Reading a nanobody interface on a Devosia DUF2442 protein

The surface this nanobody covers on its target, a DUF2442 domain-containing protein from Devosia, has three parts: a patch of strands, the end of a helix, and a long loop running toward the C-terminus. Nothing here is measured; all structures and binding effects are computational predictions.

Target sequence: MPLKVTSIRTAPPFKLQVMFSDGVYGVFDAARMLGEPGSVSALRDRRYFGRVTLENGVPTWPNHFDISPDWLREEIEKQGGLVLRETRRAR

Starting nanobody: EVQLVESGGGLVQPGRSLTLSCAASGSISSNHAMGWYRQAPGKQRELVAAIVGEVPIYADSVKGRFTISRDNAKNSIYLQMNSLRPEDTALYYCARLIRPATPEYYWGQGTQVTVSS

Folding the sequences together gives this model.
Amino acid sequence: MPLKVTSIRTAPPFKLQVMFSDGVYGVFDAARMLGEPGSVSALRDRRYFGRVTLENGVPTWPNHFDISPDWLREEIEKQGGLVLRETRRAR
Amino acid sequence: EVQLVESGGGLVQPGRSLTLSCAASGSISSNHAMGWYRQAPGKQRELVAAIVGEVPIYADSVKGRFTISRDNAKNSIYLQMNSLRPEDTALYYCARLIRPATPEYYWGQGTQVTVSS
Repeated sequence: MPLKVTSIRTAPPFKLQVMFSDGVYGVFDAARMLGEPGSVSALRDRRYFGRVTLENGVPTWPNHFDISPDWLREEIEKQGGLVLRETRRAR
Repeated sequence: EVQLVESGGGLVQPGRSLTLSCAASGSISSNHAMGWYRQAPGKQRELVAAIVGEVPIYADSVKGRFTISRDNAKNSIYLQMNSLRPEDTALYYCARLIRPATPEYYWGQGTQVTVSS
């Protein structure tokens, strides 16, 4: 089953709070991504950043910029922002 | 390298409040998740609340009743638990993410919260 985002909210200044289809929560800090050139530059406006929606489980903005759920998951993991909903015990 | 020490648990009547504290030793990245999990007998350890940087995450069952917060100067997180119910009875663990690539958490020893008439 492909990984999807099942819920998404923004948090200041440019963060995404998400739940993935496997029940894992994440908080993504978009600051580094927003420093890149190209179509992502429109997202540097906080009001526009907040216009994110989910299109078939994919975070998408009105200018059609989108974020792959797999990429998002990996970036949140690198940032240390993943949170498990349930766990058995530490390894 | 990292130790987590919980405190603040106890026996309280329904409707009362408790504050849990967790002091962490060692270096903590501002983006690493820290938080509170709870485990009742025979159940899996479930998320109660977490904080990533300044962004809180709450389980649906505690939204509006519990508040997580962080004090960076004291390297500590807190859980304010209001309007406690018998179903909140559990062993509460402080947790900190230790391996982003294969998410693993440091765990405290746990502090018991019992809500009973």

Residues are numbered sequentially along each chain, not by an antibody scheme. The binder's CDR2 lies on the strands, its framework follows the loop, and its CDR3 meets both loop and helix. Each mutant edits the current lead, meaning the best binder so far, and is compared with it. Edits carry forward only when a mutant takes the lead.

Q: Would Asn31 to Asp, in CDR1, be expected to raise or lower binding?

A: Neither; it would likely leave binding about the same. Asn31 only grazes target Gln79 and Gly80, and Asp makes no lasting contact, so little seems to be at stake here.

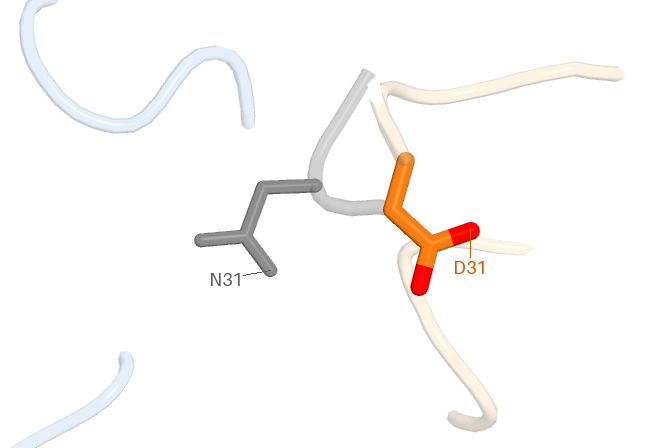
Asn31 to Asp, with the old binder overlaid on the new pose, the old side chain gray and the new orange; target residues, blue elsewhere, are too distant to draw. Throughout, dashed lines are the polar contacts of just the one model drawn; a bond that most other predictions lack is treated as absent in the text.

Q: Is predicted binding enhanced by Tyr105 to Val, in CDR3?

A: No, diminished. Tyr105 hydrogen-bonds to the backbone of target Leu82 and Leu84 and rests against the latter. Valine, short and without a hydroxyl, keeps none of this, and binder Leu97 also loses target Gly80.

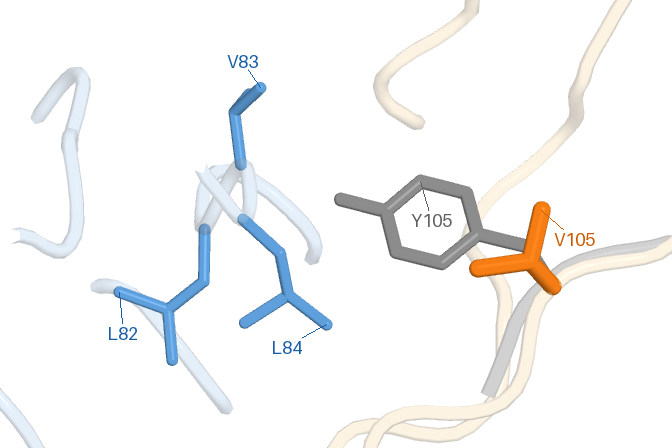
Tyr105 to Val, beside target Leu82, Val83 and Leu84.

Q: Weaker or stronger: the binder with Leu97 to Glu, in CDR3?

A: Much weaker, by prediction. Leu97 lies against target Gly80, whereas the mutant cannot be placed reliably. Glycine offers no countercharge, so burying a carboxylate there is probably costly.

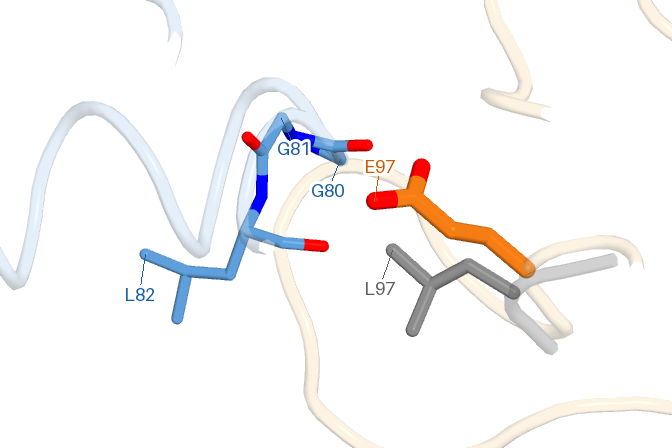
Leu97 to Glu, overlaid on the earlier pose, with target Gly80, Gly81 and Leu82.

Q: True or false: Val55 to Met, in CDR2, would favor binding.

A: False; it is predicted to disfavor binding strongly. Val55 nestles against target Ala11 and Val27, and with Met no convincing arrangement emerges. Both are hydrophobic, which suggests that compact shape matters here.

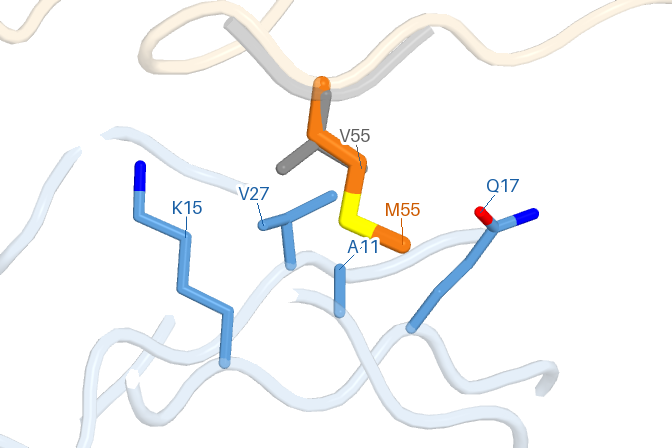
Val55 to Met, near target Ala11, Lys15, Gln17 and Val27.

Q: Is Val55 to Phe, together with Tyr105 to Leu, harmful or helpful?

A: Very harmful, the prediction suggests, and the complex becomes uncertain. Phe may crowd target Ala11 and Val27, while Leu cannot make tyrosine's hydrogen bonds to the target loop. The two effects cannot be separated.

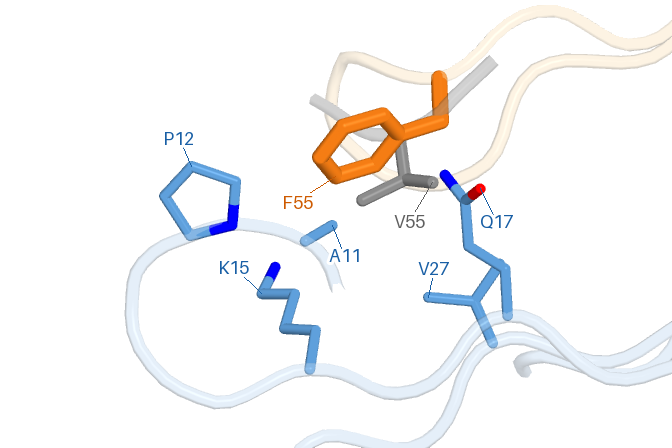
Val55 to Phe, near target Ala11, Pro12, Lys15, Gln17 and Val27.

Q: Would Ala101 to Gly, in CDR3, be expected to raise or lower binding?

A: Raise it, most likely, and this mutant becomes the current lead. Ala101 hardly meets target Glu77, whereas Gly101 forms a backbone-to-backbone hydrogen bond with it. Glycine's wider range of backbone angles may let CDR3 turn toward the helix.

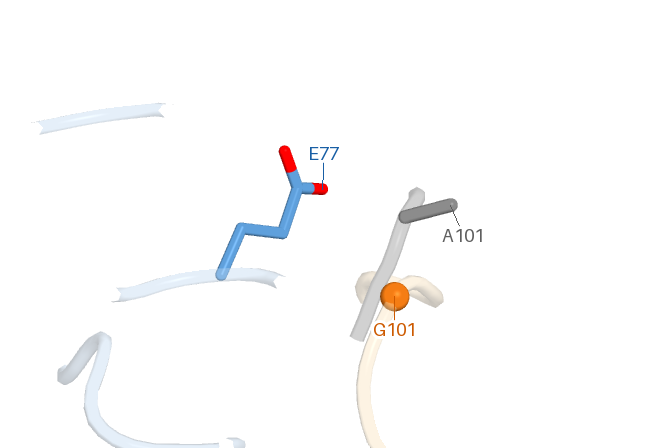
Ala101 to Gly, beside target Glu77.

Q: Is predicted binding enhanced by Val55 to Leu plus Ala59 to Ser, both in CDR2?

A: No, greatly diminished. Leu55 touches target Ala11, Gln17 and Val27, as valine does in the current lead. Ser59 gives up only a faint contact with target Tyr25, and binder Tyr105 gains a hydrogen bond to the backbone of target Leu84. These contacts do not explain the drop.

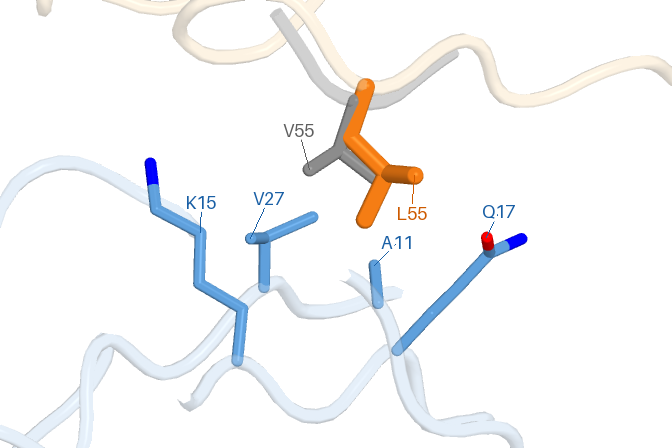
Val55 to Leu, near target Ala11, Lys15, Gln17 and Val27.

Q: Weaker or stronger: the binder with Pro100 to Tyr, in CDR3?

A: Far weaker, as modelled. Pro100 sits on target Gly80, and Tyr spreads over target Lys78 and Gln79 as well. Broader contact does not account for a loss; perhaps proline's ring holds the loop in a useful shape.

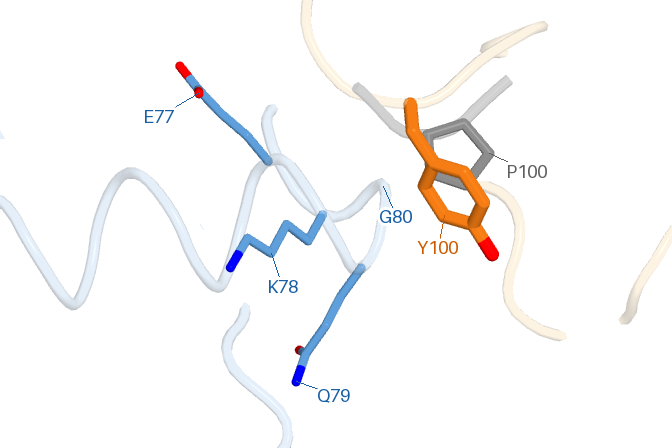
Pro100 to Tyr, beside target Glu77, Lys78, Gln79 and Gly80.

Q: True or false: Pro100 to Val would favor binding.

A: False; predicted binding falls sharply. Valine meets target Lys78 instead of Gly80. Binder Gly101 loses its hydrogen bond to target Glu77, although binder Tyr105 gains one to target Leu84. Valine is close to proline in size, so backbone shape again seems the likely issue.

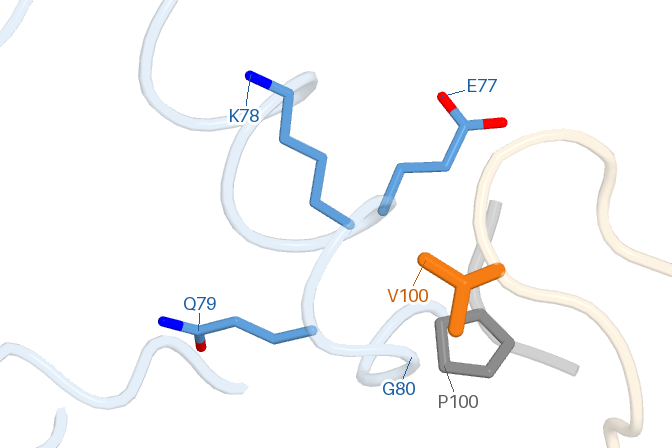
Pro100 to Val, beside target Glu77, Lys78, Gln79 and Gly80.

Q: Is Pro56 to Asn in CDR2, with Pro100 to Leu, harmful or helpful?

A: Very harmful, by prediction. Position 56 loses a backbone hydrogen bond to target Gln17, and Leu100 leaves target Gly80. Among other shifts, binder Val55 loses target Ala11, binder Gly101 loses target Glu77, and binder Lys63 nears the like-charged target Arg9. Either edit could be responsible.

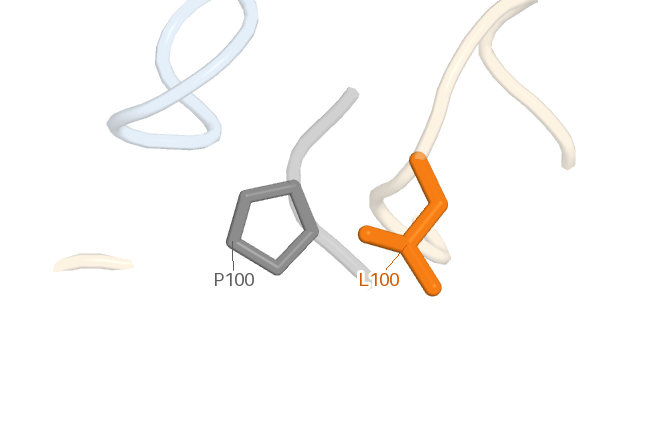
Pro100 to Leu, with the old binder overlaid on the new pose and no target residue near enough to draw.

Q: Would His32 to Leu, in CDR1, be expected to raise or lower binding?

A: Raise it, most likely, so Leu32 joins Gly101 in the current lead. His32 brushes target Gly80, and Leu only skims that residue and target Gln79. The benefit may be indirect: binder Thr102 gains hydrogen bonds to target Glu77, and binder Pro103 settles against target Leu82.

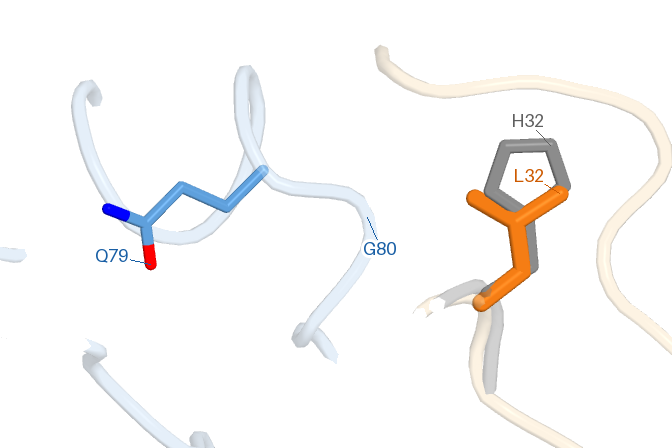
His32 to Leu, near target Gln79 and Gly80.

Q: Is predicted binding enhanced by Ala33 to Pro in CDR1, plus Thr102 to Pro in CDR3?

A: Yes, enhanced, and both edits enter the current lead. Position 33 trades a backbone hydrogen bond with target Gly80 for a light touch, and position 102 trades its hydrogen bonds with target Glu77 for packing. Binder Val52 and Trp107 lose target Gly81 and Arg91, respectively. The contacts alone do not explain the gain, but stiffer loops might.

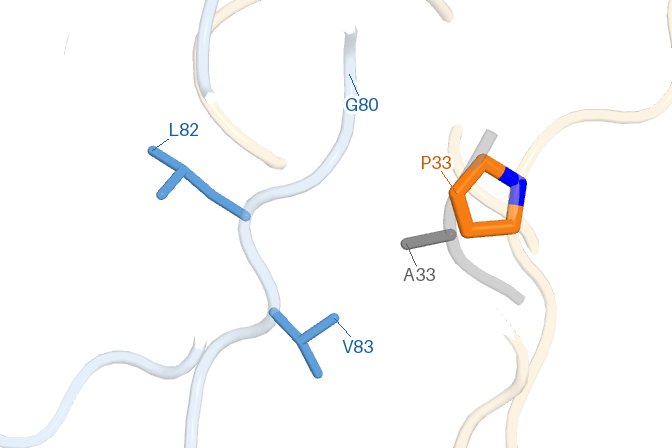
Ala33 to Pro, near target Gly80, Leu82 and Val83.

Q: Weaker or stronger: the binder with Val52 to Ile, in CDR2?

A: Much weaker, as computed. Ile keeps valine's contact with target Val27 and adds target Gly81 and Val83. However, binder Ile57 loses target Val83, and binder Tyr37 stops packing against target Leu84. One extra carbon may be enough to unsettle a snug interface.

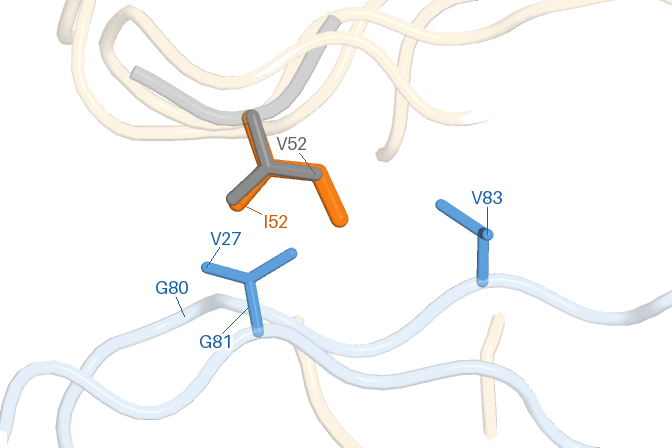
Val52 to Ile, among target Val27, Gly80, Gly81 and Val83.

Q: True or false: Glu54 to Gln in CDR2, with Tyr105 to Phe, would favor binding.

A: False; the pair is predicted to disfavor it heavily. Position 54 loses only a glancing contact with target Lys15. Phe105 loses both the hydrogen bond and the packing with target Leu84, and binder residues 101 to 103 shed contacts too. The missing hydroxyl is a plausible cause, though it is not tested alone.

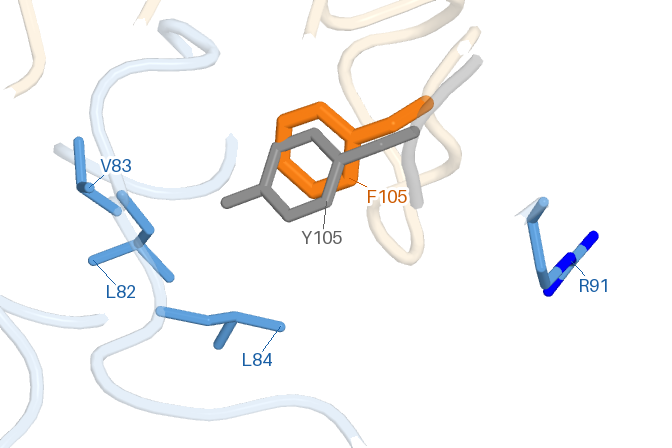
Tyr105 to Phe, near target Leu82, Val83, Leu84 and Arg91.

Q: Is Val52 to Asp harmful or helpful?

A: Very harmful, as modelled, with no dependable placement on the target. Val52 leans on target Val27, and a charge presumably fares badly against that nonpolar surface.

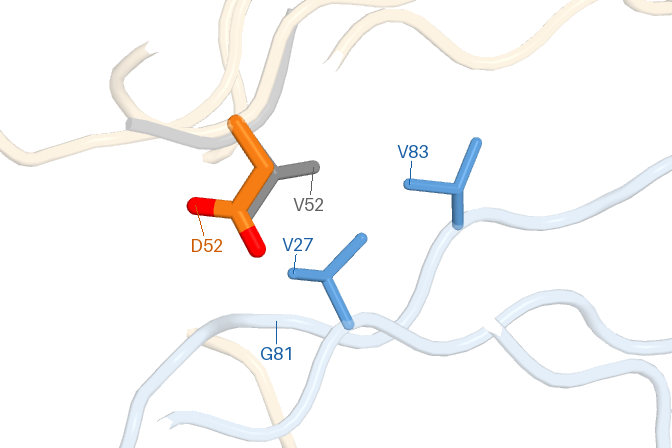
Val52 to Asp, overlaid on the earlier pose, with target Val27, Gly81 and Val83.

Q: Would Pro103 to Leu, in CDR3, be expected to raise or lower binding?

A: Lower it, most likely. Both side chains lie against target Leu82 and Leu84, so the cause may be a shift elsewhere. Although binder Pro33 gains contacts, binder Ile57 loses target Val83, binder Pro102 loses target Glu77, and binder Glu46 approaches the similarly charged target Glu86.

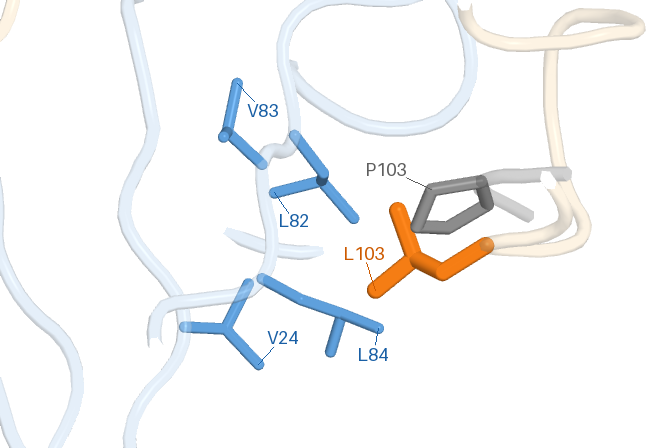
Pro103 to Leu, near target Val24, Leu82, Val83 and Leu84.

Q: Is predicted binding enhanced by changing Pro102 back to Thr?

A: No, greatly diminished. Thr102 fails to hold target Glu77, and binder Pro103 slips off target Leu82. This single edit shows that Pro102 matters to the prediction, at least alongside Pro33, possibly by bracing CDR3.

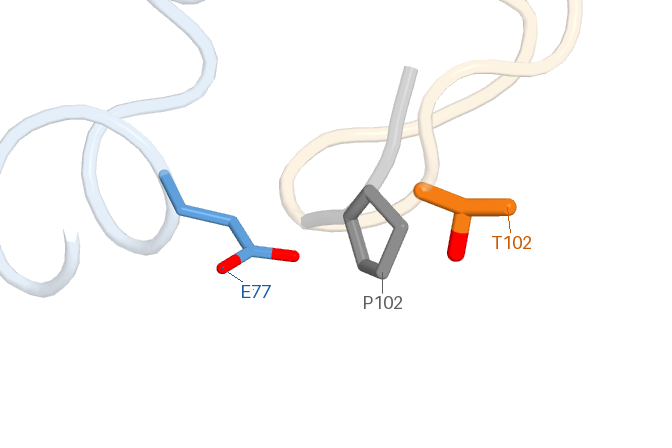
Pro102 to Thr, beside target Glu77.

The best design overall carries His32 to Leu, Ala33 to Pro, Ala101 to Gly and Thr102 to Pro. It is predicted to bind far better than the start, and its interface is modelled with confidence.

Final nanobody: EVQLVESGGGLVQPGRSLTLSCAASGSISSNLPMGWYRQAPGKQRELVAAIVGEVPIYADSVKGRFTISRDNAKNSIYLQMNSLRPEDTALYYCARLIRPGPPEYYWGQGTQVTVSS

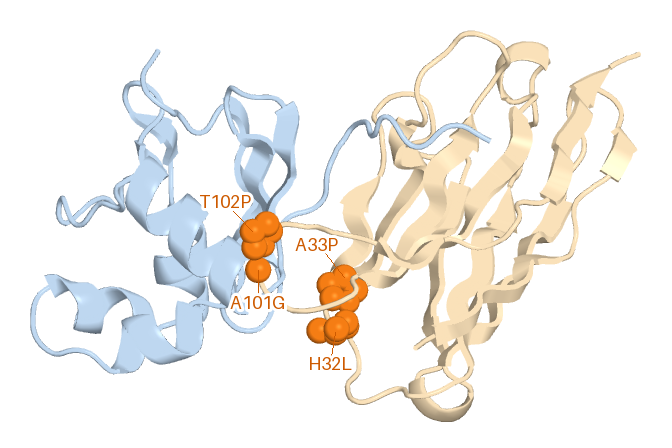
The final complex, with the target pale blue, the binder pale orange and side chains that differ from the start as orange spheres.

What does this target want from a binder? Over its strands and nearby Val83, the predictions favor closely fitted nonpolar side chains: binder Ala50, Val52, Val55 and Ile57. Along its loop, they favor hydrophobic binder Leu97 against target Gly80, and binder Tyr105 reaching the backbone of target Leu84. The binder's framework residues Tyr37, Arg45, Leu47 and Trp107 also hold that loop, though no mutant tests them.

Near the helix, the predictions favor Pro-Gly-Pro-Pro at binder positions 100 to 103, with the glycine bonded to target Glu77, and Leu32 in CDR1. Binder Pro33 accompanies these without separate evidence of benefit. They disfavor negative charge at binder positions 52 and 97, extra bulk at 52 and 55, and replacing Tyr105 or the CDR3 prolines, even when the replacement touches more of the target.